# Reshaping a nanobody against a START domain protein

Let's begin with a lysine. It stands on a strand of our target, a START domain-containing protein from Acrobeloides nanus, offering a positive charge on a long, greasy stalk. Nearby are a polar stretch of helix and a hydrophobic patch.

Here is the target: MNSVDIYGVTDTISSDSQYQNALKTAFNAFKEAMEIFNDPKFESKEDWKKEAQSEGATVHSKYFDYGKSYGELQVRWDDMFREDWEDVNHISDWNNNIAFAKIVHQITPNFDIVNYANNDVMVVKGRDFVVARLKRTVNGSGYIVAKSIDLPELPEIQNFVRGWIHLGAGRFAPHPTKPNVTIIDYIMCIDLKGYIPKMLVNTVMAKLVLKDYEQNKLHFEKKGVKK

And here is our starting nanobody: QVQLVESGGGLVQAGGSLRLACIASGRSISDFIMAWFRQAPGKEREFVAAISRSGGTTYYGESVKGRFTISRDNAKNTVYLQMNRLKPEDTAVYFCAANRASSKVVELTRLYDFWGQGTQVTVSS

Structure prediction before any mutation:
């Protein structure tokens, strides 16, 4: 597969590209994410268990390793969407949960490969991930979808456990009634690998998601402060 | 996109000093974390020192801390390694490296995108 069309936008790579399987992986992940976001039960939260909340954010799980989050941020959706796609290389400057983050290969304007890692959290060793990402704007909202790939040039490294993202997706939408407010919805289906008790995983992940929301709030709302 | 060329290596007696320079071309180093690594024969590359994009934070390997100082001059597109009180164990090829991404992890060779050819430092007893 060397070309994909998603909502009338095409990403094309060379017919002899080593990234054909990565493109297929990201395309299939994008289709899966859209099915989930468009399911009425996503919004109603039927079949989802609330795990945690803070002012402006909630976290839910469906079953082991499968969760979602909702958040509101005082920032334009298109500004946040653009920065989250483009500025991966600098995320560790402002996000205390990120040990490093790097765009490994920018292949098309809407398709890339990223390697990023979180820090150790309590007794859980930090994980790194190698993901193929696709982005689109659909019906006035931005979508970034990511799925893990095997990339032989990026083997496992000391001090990190290589995790596996079965599906990671973000929807960046304008708030229907609040000007300059973004509604952020995330889907996360992530195998952290290693021996971690199932009941601990969901609770710890929910707390980490809320801490990540706090880091995003500090970063993006600081940029939106009137001078 | 950036080329790195090290200079200032050579033969020095134990207890002596050397200053290495890494001159970059093609692109400004102001957007990079800059580092020095070294490799003795038959060993893996060892982290020596790194300096943040701004120059405000420096990092050192335990074996060189207190003896080596990394610095940067963005106007000259150059990174320096001042090496004092040199020991025979410091004998190695010294490499300059650049990481285009910000990172809280500086010692992993895989995170560095661009590398110089290296300069030999030999410390005689």
């Amino acid at each position: 597969m060397n070309s994909v069309d998603i909502y009338g936008v095409t990403d094309t790579i060379s017919s002899d590209s080593q990234y054909q399987n990565a493109l297929k992986t990201a395309f299939n992940a994008f289709k899966e994410a859209m099915e989930i976001f468009n399911d009425p039960k996503f919004e109603s939260k039927e079949d989802w268990k609330k795990e945690a909340q803070s002012e402006g954010a909630t976290v839910h799980s469906k079953y082991f390793d499968y969760g979602k989050s909702y958040g509101e941020l005082q920032v334009r959706w298109d500004d946040m969407f653009r920065e989250d796609w483009e500025d991966v290389n600098h995320i560790s400057d402002w996000n205390n949960n990120i040990a490093f983050a790097k765009i490994v290969h920018q292949i098309t304007p809407n398709f890339d490969i990223v390697n990023y890692a979180n820090n150790d959290v309590m007794v859980v060793k930090g994980r790194d991930f190698v993901v193929a990402r696709l982005k689109r704007t659909v019906n006035g909202s931005g979508y970034i979808v990511a799925k893990s790939i095997d990339l032989p040039e990026l083997p496992e490294i000391q001090n990190f456990v290589r995790g596996w993202i079965h599906l990671g997706a973000g929807r960046f939408a304008p708030h229907p009634t609040k000007p300059n407010v973004t509604i952020i919805d995330y889907i996360m289906c992530i195998d952290l690998k290693g021996y971690i008790p199932k009941m601990l995983v969901n609770t710890v992940m929910a707390k980490l998601v809320l801490k990540d929301y706090e880091q995003n709030k500090l970063h993006f709302e600081k940029k939106g402060v009137k001078k | 996109q950036v080329q790195l060329v090290e200079s200032g290596g050579g033969l020095v007696q134990a207890g002596g000093s050397l200053r290495l320079a890494c001159i970059a071309s093609g692109r400004s180093i102001s957007d990079f974390i800059m580092a020095w690594f070294r490799q003795a024969p038959g060993k893996e590359r060892e982290f020596v020192a790194a300096i943040s994009r701004s120059g405000g934070t420096t990092y050192y390997g335990e074996s060189v801390k207190g003896r080596f100082t990394i610095s940067r001059d963005n106007a000259k597109n150059t990174v320096y390694l001042q090496m004092n009180r040199l020991k025979p164990e410091d004998t190695a090829v010294y490499f300059c490296a650049a990481n285009r991404a910000s990172s809280k992890v500086v010692e992993l060779t895989r995170l560095y995108d661009f590398w110089g050819q290296g300069t030999q430092v030999t410390v005689s007893s």

All the structures and effects on binding that follow are computed by a structure prediction model, with nothing measured at the bench. Numbering runs sequentially along each chain, which makes our lysine target K102. The nanobody reaches the site mostly through CDR3. We compare each mutant with the template, meaning the best design so far.

## R100D+S102Q

We start in CDR3, where R100 hydrogen-bonds to the backbone of target I103. Binder S102 lies against target H90 and hydrogen-bonds to N89, S92 and D93 of the same helix.

Predicted affinity increases greatly, and this mutant becomes the template. The nanobody shifts, giving up some contacts with target N89 and S92. D100 now rests on target H90 and hydrogen-bonds to it, while Q102 lies along target S92 and D93, bonding through its backbone. The new seating probably suits the polar helix, though this pair alone cannot apportion the credit.

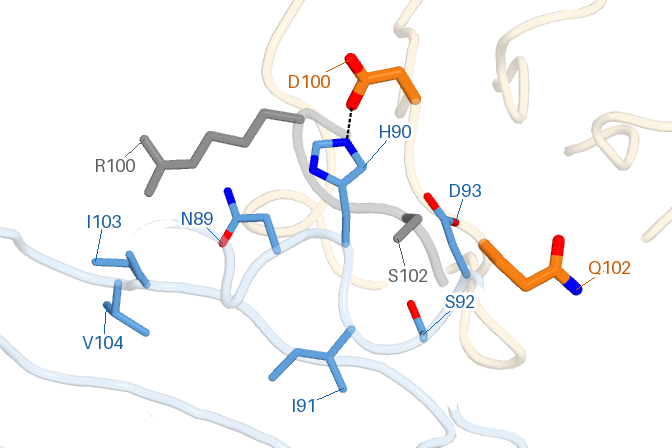
R100D+S102Q beside target N89 to D93, I103 and V104, with old side chains gray, new ones orange and target residues blue. Here and below, any dashes link polar atoms that lie close in one sampled model; the discussion ignores those that don't recur across predictions.

## D100Y+A101N

Both of these CDR3 residues lean on target H90, and D100 also hydrogen-bonds to it.

The mutant is expected to be a much weaker binder, so we keep the template. The model cannot place it reliably, leaving no contacts to read. Perhaps larger side chains crowd the helix.

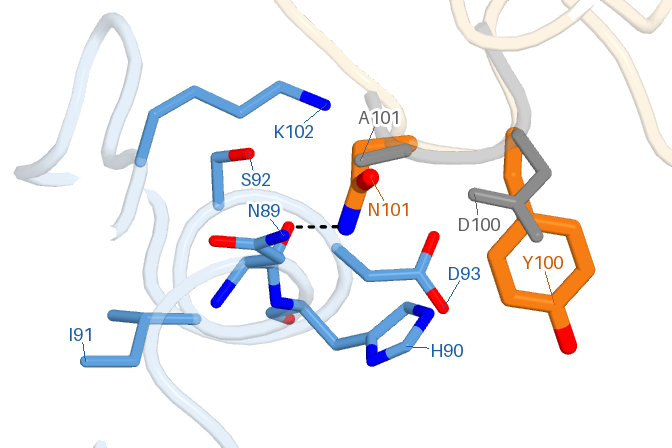
D100Y+A101N near target N89 to D93 and K102.

## A101F+K104L

Binder A101 touches target H90. Further along CDR3, K104 lies against target A99, pairs with it backbone to backbone, and hydrogen-bonds to target N119.

Together the replacements are predicted to be harmful, and neither stays. F101 reaches target N89, H90 and K102. L104 preserves the A99 contacts but, lacking a polar tip, loses the bond to N119. That loss or the bulk of the ring could be responsible.

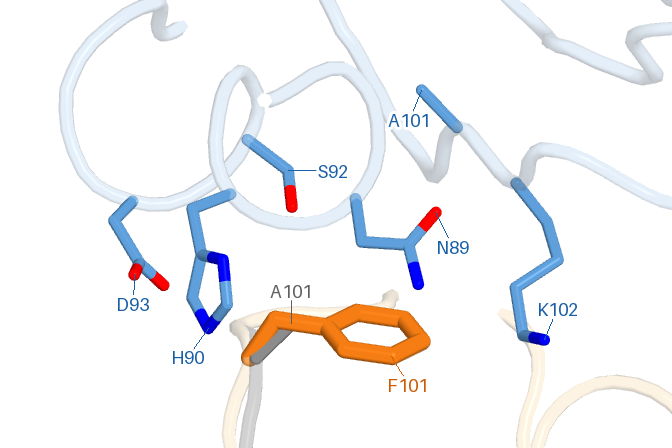
A101F among target N89, H90, S92, D93 and K102.

## S103R+V105I

In the middle of CDR3, S103 only grazes target A99 and F100, while V105 sits against the rings of target F100 and F160.

Predicted affinity decreases sharply, and the template stands. No trustworthy arrangement emerges. Both side chains grow and one gains a charge, so a poor fit beside the aromatic rings is plausible.

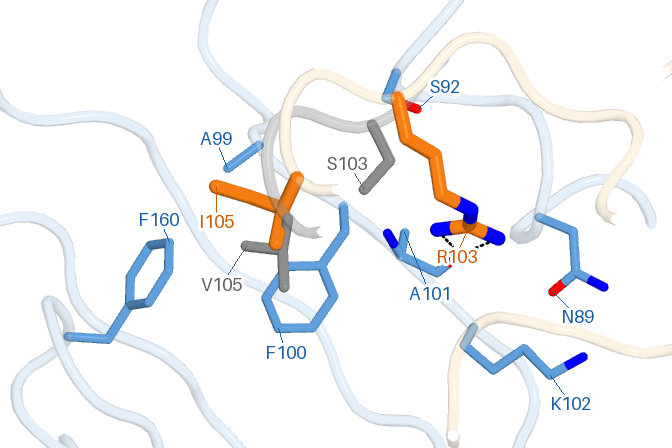
S103R+V105I with target residues including A99, F100 and F160.

## L108F

Now consider CDR3 residue L108, which makes a hydrophobic contact with I157 in a target loop.

We expect a weaker binder here, so leucine stays. F108 still meets I157, and binder L111 even gains a backbone hydrogen bond to target K102. The contacts do not explain the result.

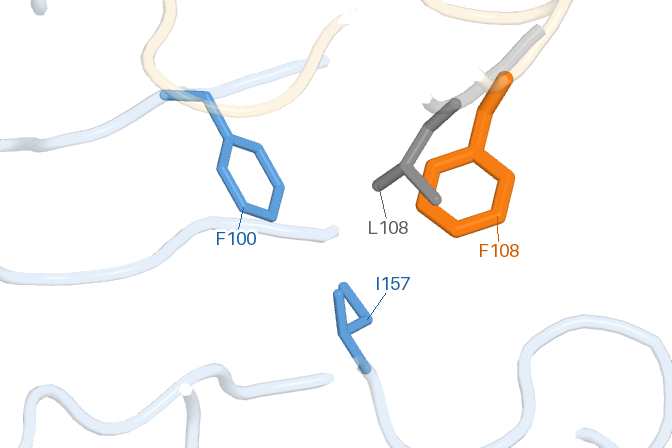
L108F beside target F100 and I157.

## L108Y+D113L

Binder L108 rests on target I157, as we saw. Near the end of CDR3, D113 forms a salt bridge with target K102.

This pair is predicted to be very harmful, and we leave it behind. Its position on the target is uncertain. Leucine cannot form a salt bridge, which suggests one cost, and the tyrosine may add another, given how phenylalanine fares at 108.

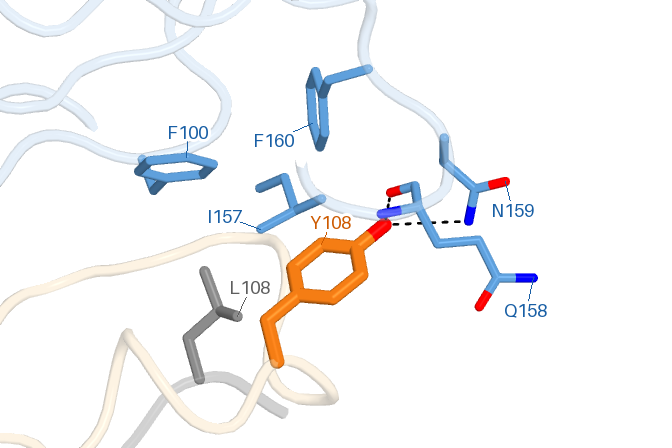
L108Y near target F100 and I157 to F160.

## S28T+N99L

S28 belongs to CDR1 and N99 to the start of CDR3. Neither keeps a consistent contact with the target in the template.

Predicted affinity increases, and both replacements enter the template. The new residues also stay off the target. Elsewhere, binder D100 now uses its backbone to hydrogen-bond to target H90, and the backbone of binder L111 gains a bond to target K102. An indirect effect on loop shape is possible, from either replacement.

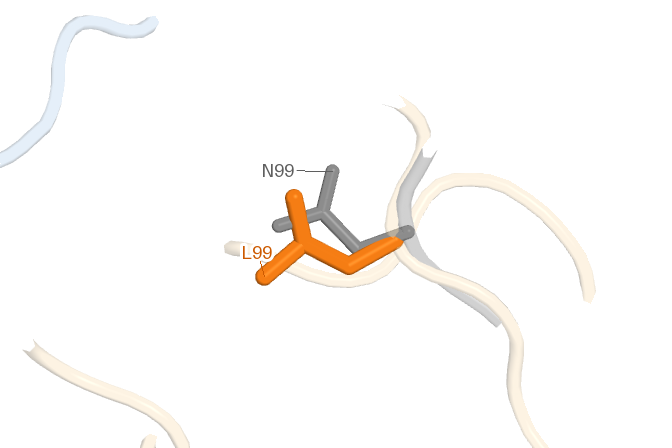
N99L, with no target residue near enough to be drawn.

## V105W+D113T

Binder V105 nestles against target F100 and F160, and binder D113 pairs its charge with target K102.

The model predicts a much weaker binder, so the template is unchanged. W105 touches target A99, N159 and F160 but leaves F100, and T113 only brushes target N89 and K102. Binder K104 loses its hold on A99, and binder L111 its bond to K102. The large ring may displace its neighbour, though the missing salt bridge could matter as well.

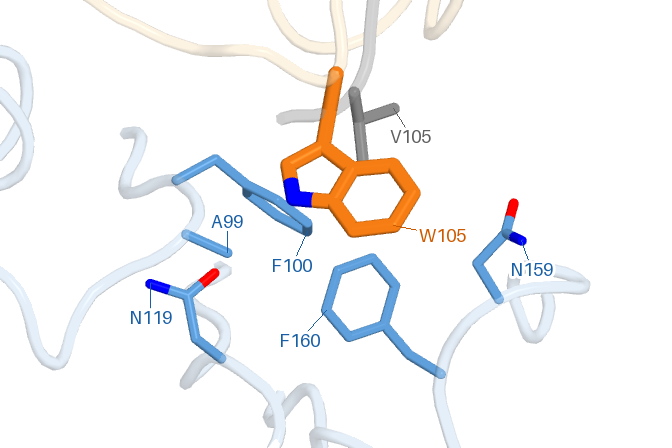
V105W among target A99, F100, N119, N159 and F160.

## R53E+D113N

Here we have two salt bridges: R53 in CDR2 with target D93, and D113 in CDR3 with target K102.

There is a large decrease in predicted affinity, and we keep neither replacement. E53 makes no lasting contact, N113 scarcely reaches K102, and binder L111 loses its bond to that lysine. Lost charge pairing is the likely reason, and D93 may also repel the glutamate.

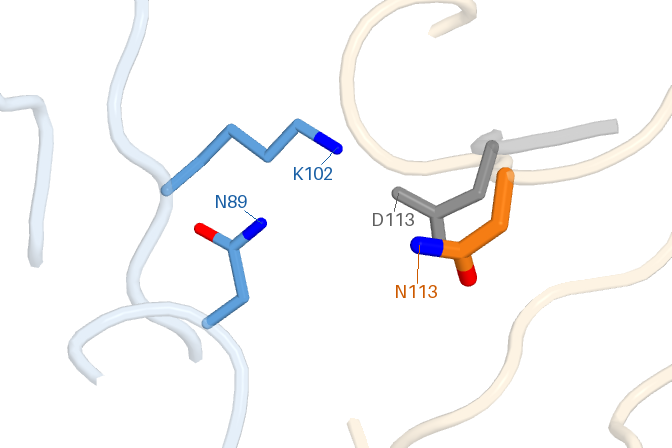
D113N near target N89 and K102.

## Q102S

Binder Q102 hydrogen-bonds through its backbone to target S92 and D93. This replacement restores the starting serine.

On its own, it is predicted to be very harmful, so glutamine stays. Yet S102 hydrogen-bonds to target N89 and S92 and lies against H90 and D93. Look at the neighbours, though: binder D100 loses its backbone bond to H90, and binder L111 no longer rests on target K102. Serine may draw the loop into a locally snug arrangement that serves the whole interface less well.

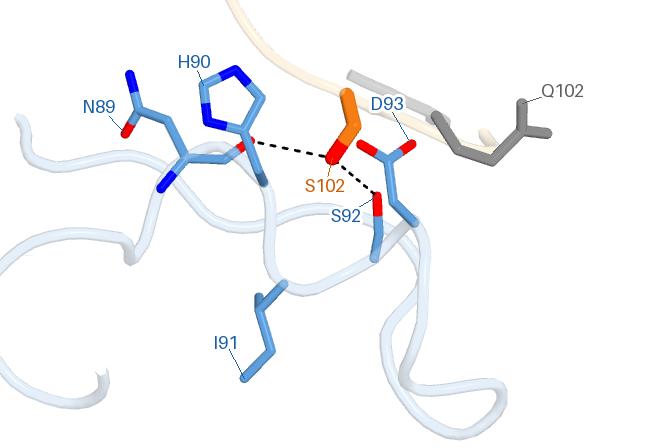
Q102S against target N89 to D93.

## A101S+D113L

In this template, binder A101 merely skims target N89, H90, S92 and D93. Binder D113 has its salt bridge to target K102.

Predicted affinity decreases steeply, and we stay with the template. S101 bonds to the backbone of N89 and touches H90, but L113 hardly meets K102. Binder L111 loses its contacts with that lysine, and binder D100 its backbone bond to H90. The new hydroxyl apparently cannot offset those losses, and might contribute to them.

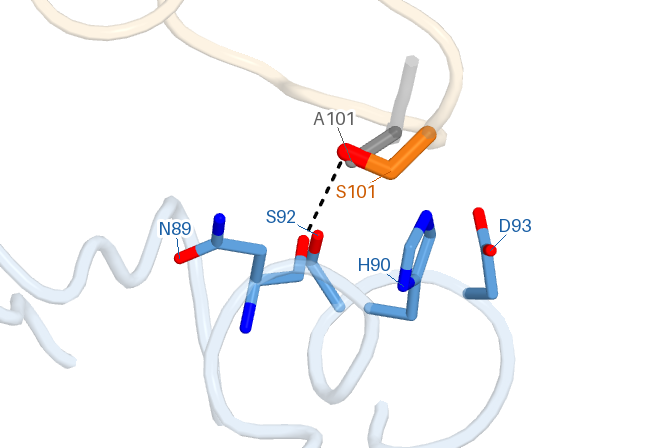
A101S beside target N89, H90, S92 and D93.

## L111W+D113Y

CDR3 residue L111 lies across target F100 and K102 and bonds to the lysine through its backbone. Binder D113 supplies the opposite charge to that same lysine.

A much weaker binder is expected, and we set it aside. The model finds no dependable placement. Two bulky rings may be too much here, particularly with the acid gone.

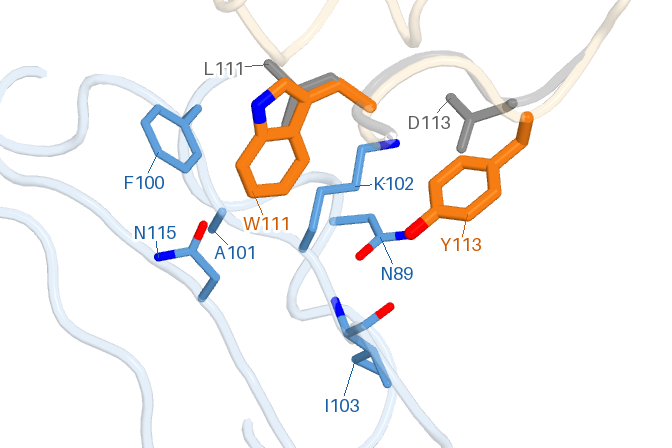
L111W+D113Y laid onto the template's pose, near target N89, F100 to I103 and N115.

## D100E+Q102S

Binder D100 rests on target H90 and bonds to it through the backbone, while the backbone of Q102 bonds to target S92 and D93.

The combination is predicted to be strongly harmful and is not carried forward. The nanobody shifts, the E100 backbone bonds to target N89, and S102 again hugs the helix. Binder L108 leaves target I157, and L111 stops resting on target K102. Serine alone could account for the outcome, so we learn little about glutamate.

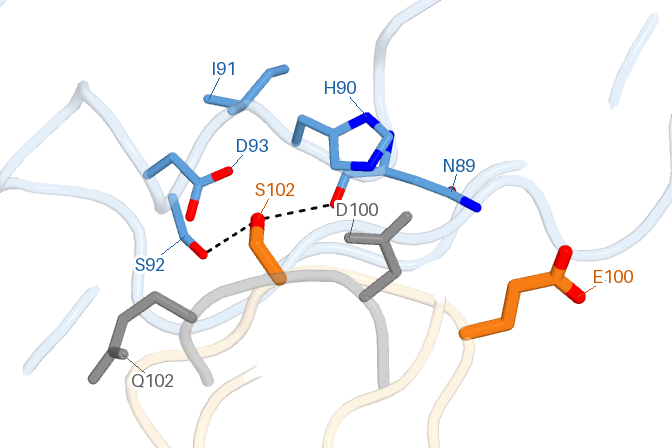
D100E+Q102S along target N89 to D93.

## L111F

Binder L111 covers target F100 and K102, with a backbone hydrogen bond to the latter.

This replacement is predicted to be helpful, and it joins the template. F111 keeps the same contacts, and binder K104 regains its hydrogen bond to target N119. A flat ring probably fits the target's phenylalanine and the lysine's stalk more closely than leucine does.

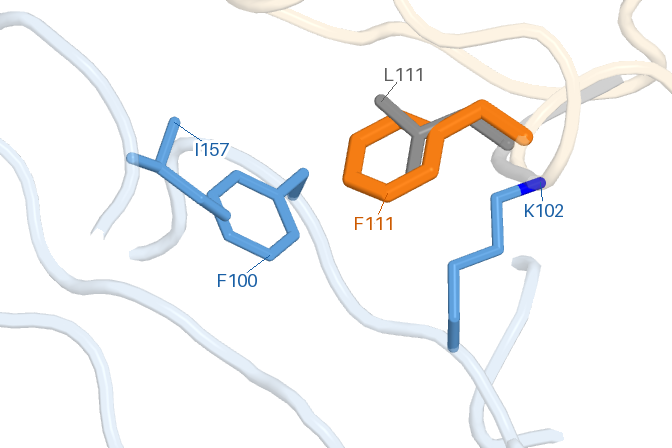
L111F beside target F100, K102 and I157.

## D100T+R110T

The backbone of binder D100 bonds to target H90. Also in CDR3, R110 hydrogen-bonds to target N115 and lies against target L154.

Predicted affinity decreases greatly, so the template holds. With no reliable pose, we can only infer a cause: threonine may lack the reach needed at 110, or its branching may disturb the loop at 100.

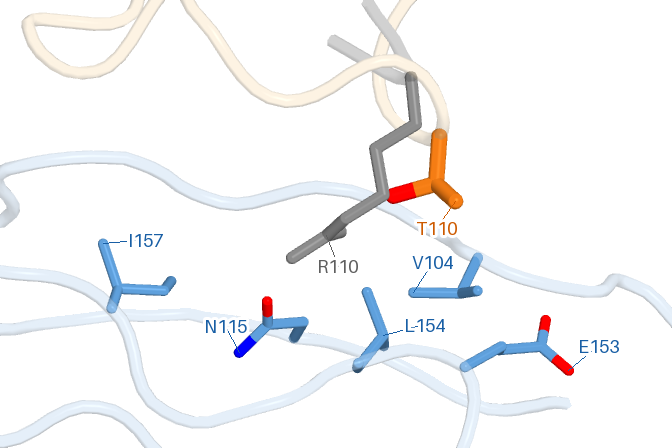
R110T near target V104, N115, E153, L154 and I157.

## S28T+N99L+R100D+S102Q+L111F

These replacements together give our best design. It is expected to be a much stronger binder than the starting nanobody, and its interface is modelled with confidence.

Here is its sequence: QVQLVESGGGLVQAGGSLRLACIASGRTISDFIMAWFRQAPGKEREFVAAISRSGGTTYYGESVKGRFTISRDNAKNTVYLQMNRLKPEDTAVYFCAALDAQSKVVELTRFYDFWGQGTQVTVSS

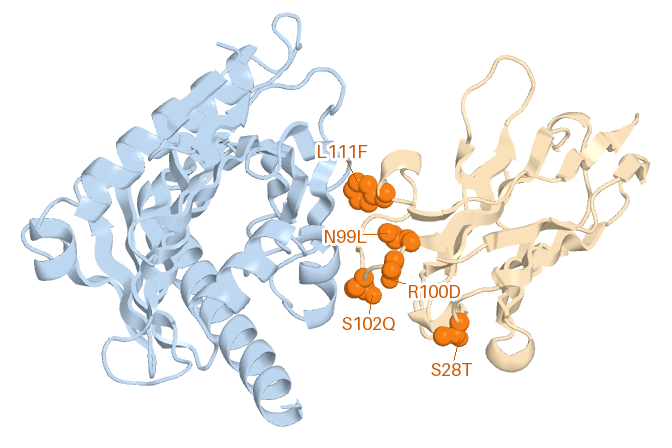
The whole final complex, with the target pale blue, the binder pale orange and side chains that differ from the start as orange spheres.

So what does this target want? Along its polar helix, the predictions favor binder R53 opposite target D93, D100 beside target H90, and Q102 along target S92 and D93. The preference for glutamine over serine is the clearest, because a single replacement isolates it.

Across the hydrophobic patch, they favor carefully sized binder side chains: a compact V105 against target F100, I157 and F160, leucine over phenylalanine at 108, and phenylalanine over leucine at 111. Long side chains with polar tips, binder K104 and R110, reach target N119 and N115, while the K104 backbone pairs with target A99.

As for our lysine, target K102, the predictions favor covering it with F111 and keeping an acid at binder 113. Every mutant lacking D113 is predicted to bind much more weakly, although each carries a second replacement and the salt bridge is not among the final design's contacts. The predictions discourage giving up charge pairs, adding bulk indiscriminately around the middle of CDR3, and collecting local hydrogen bonds at the expense of how the whole loop sits.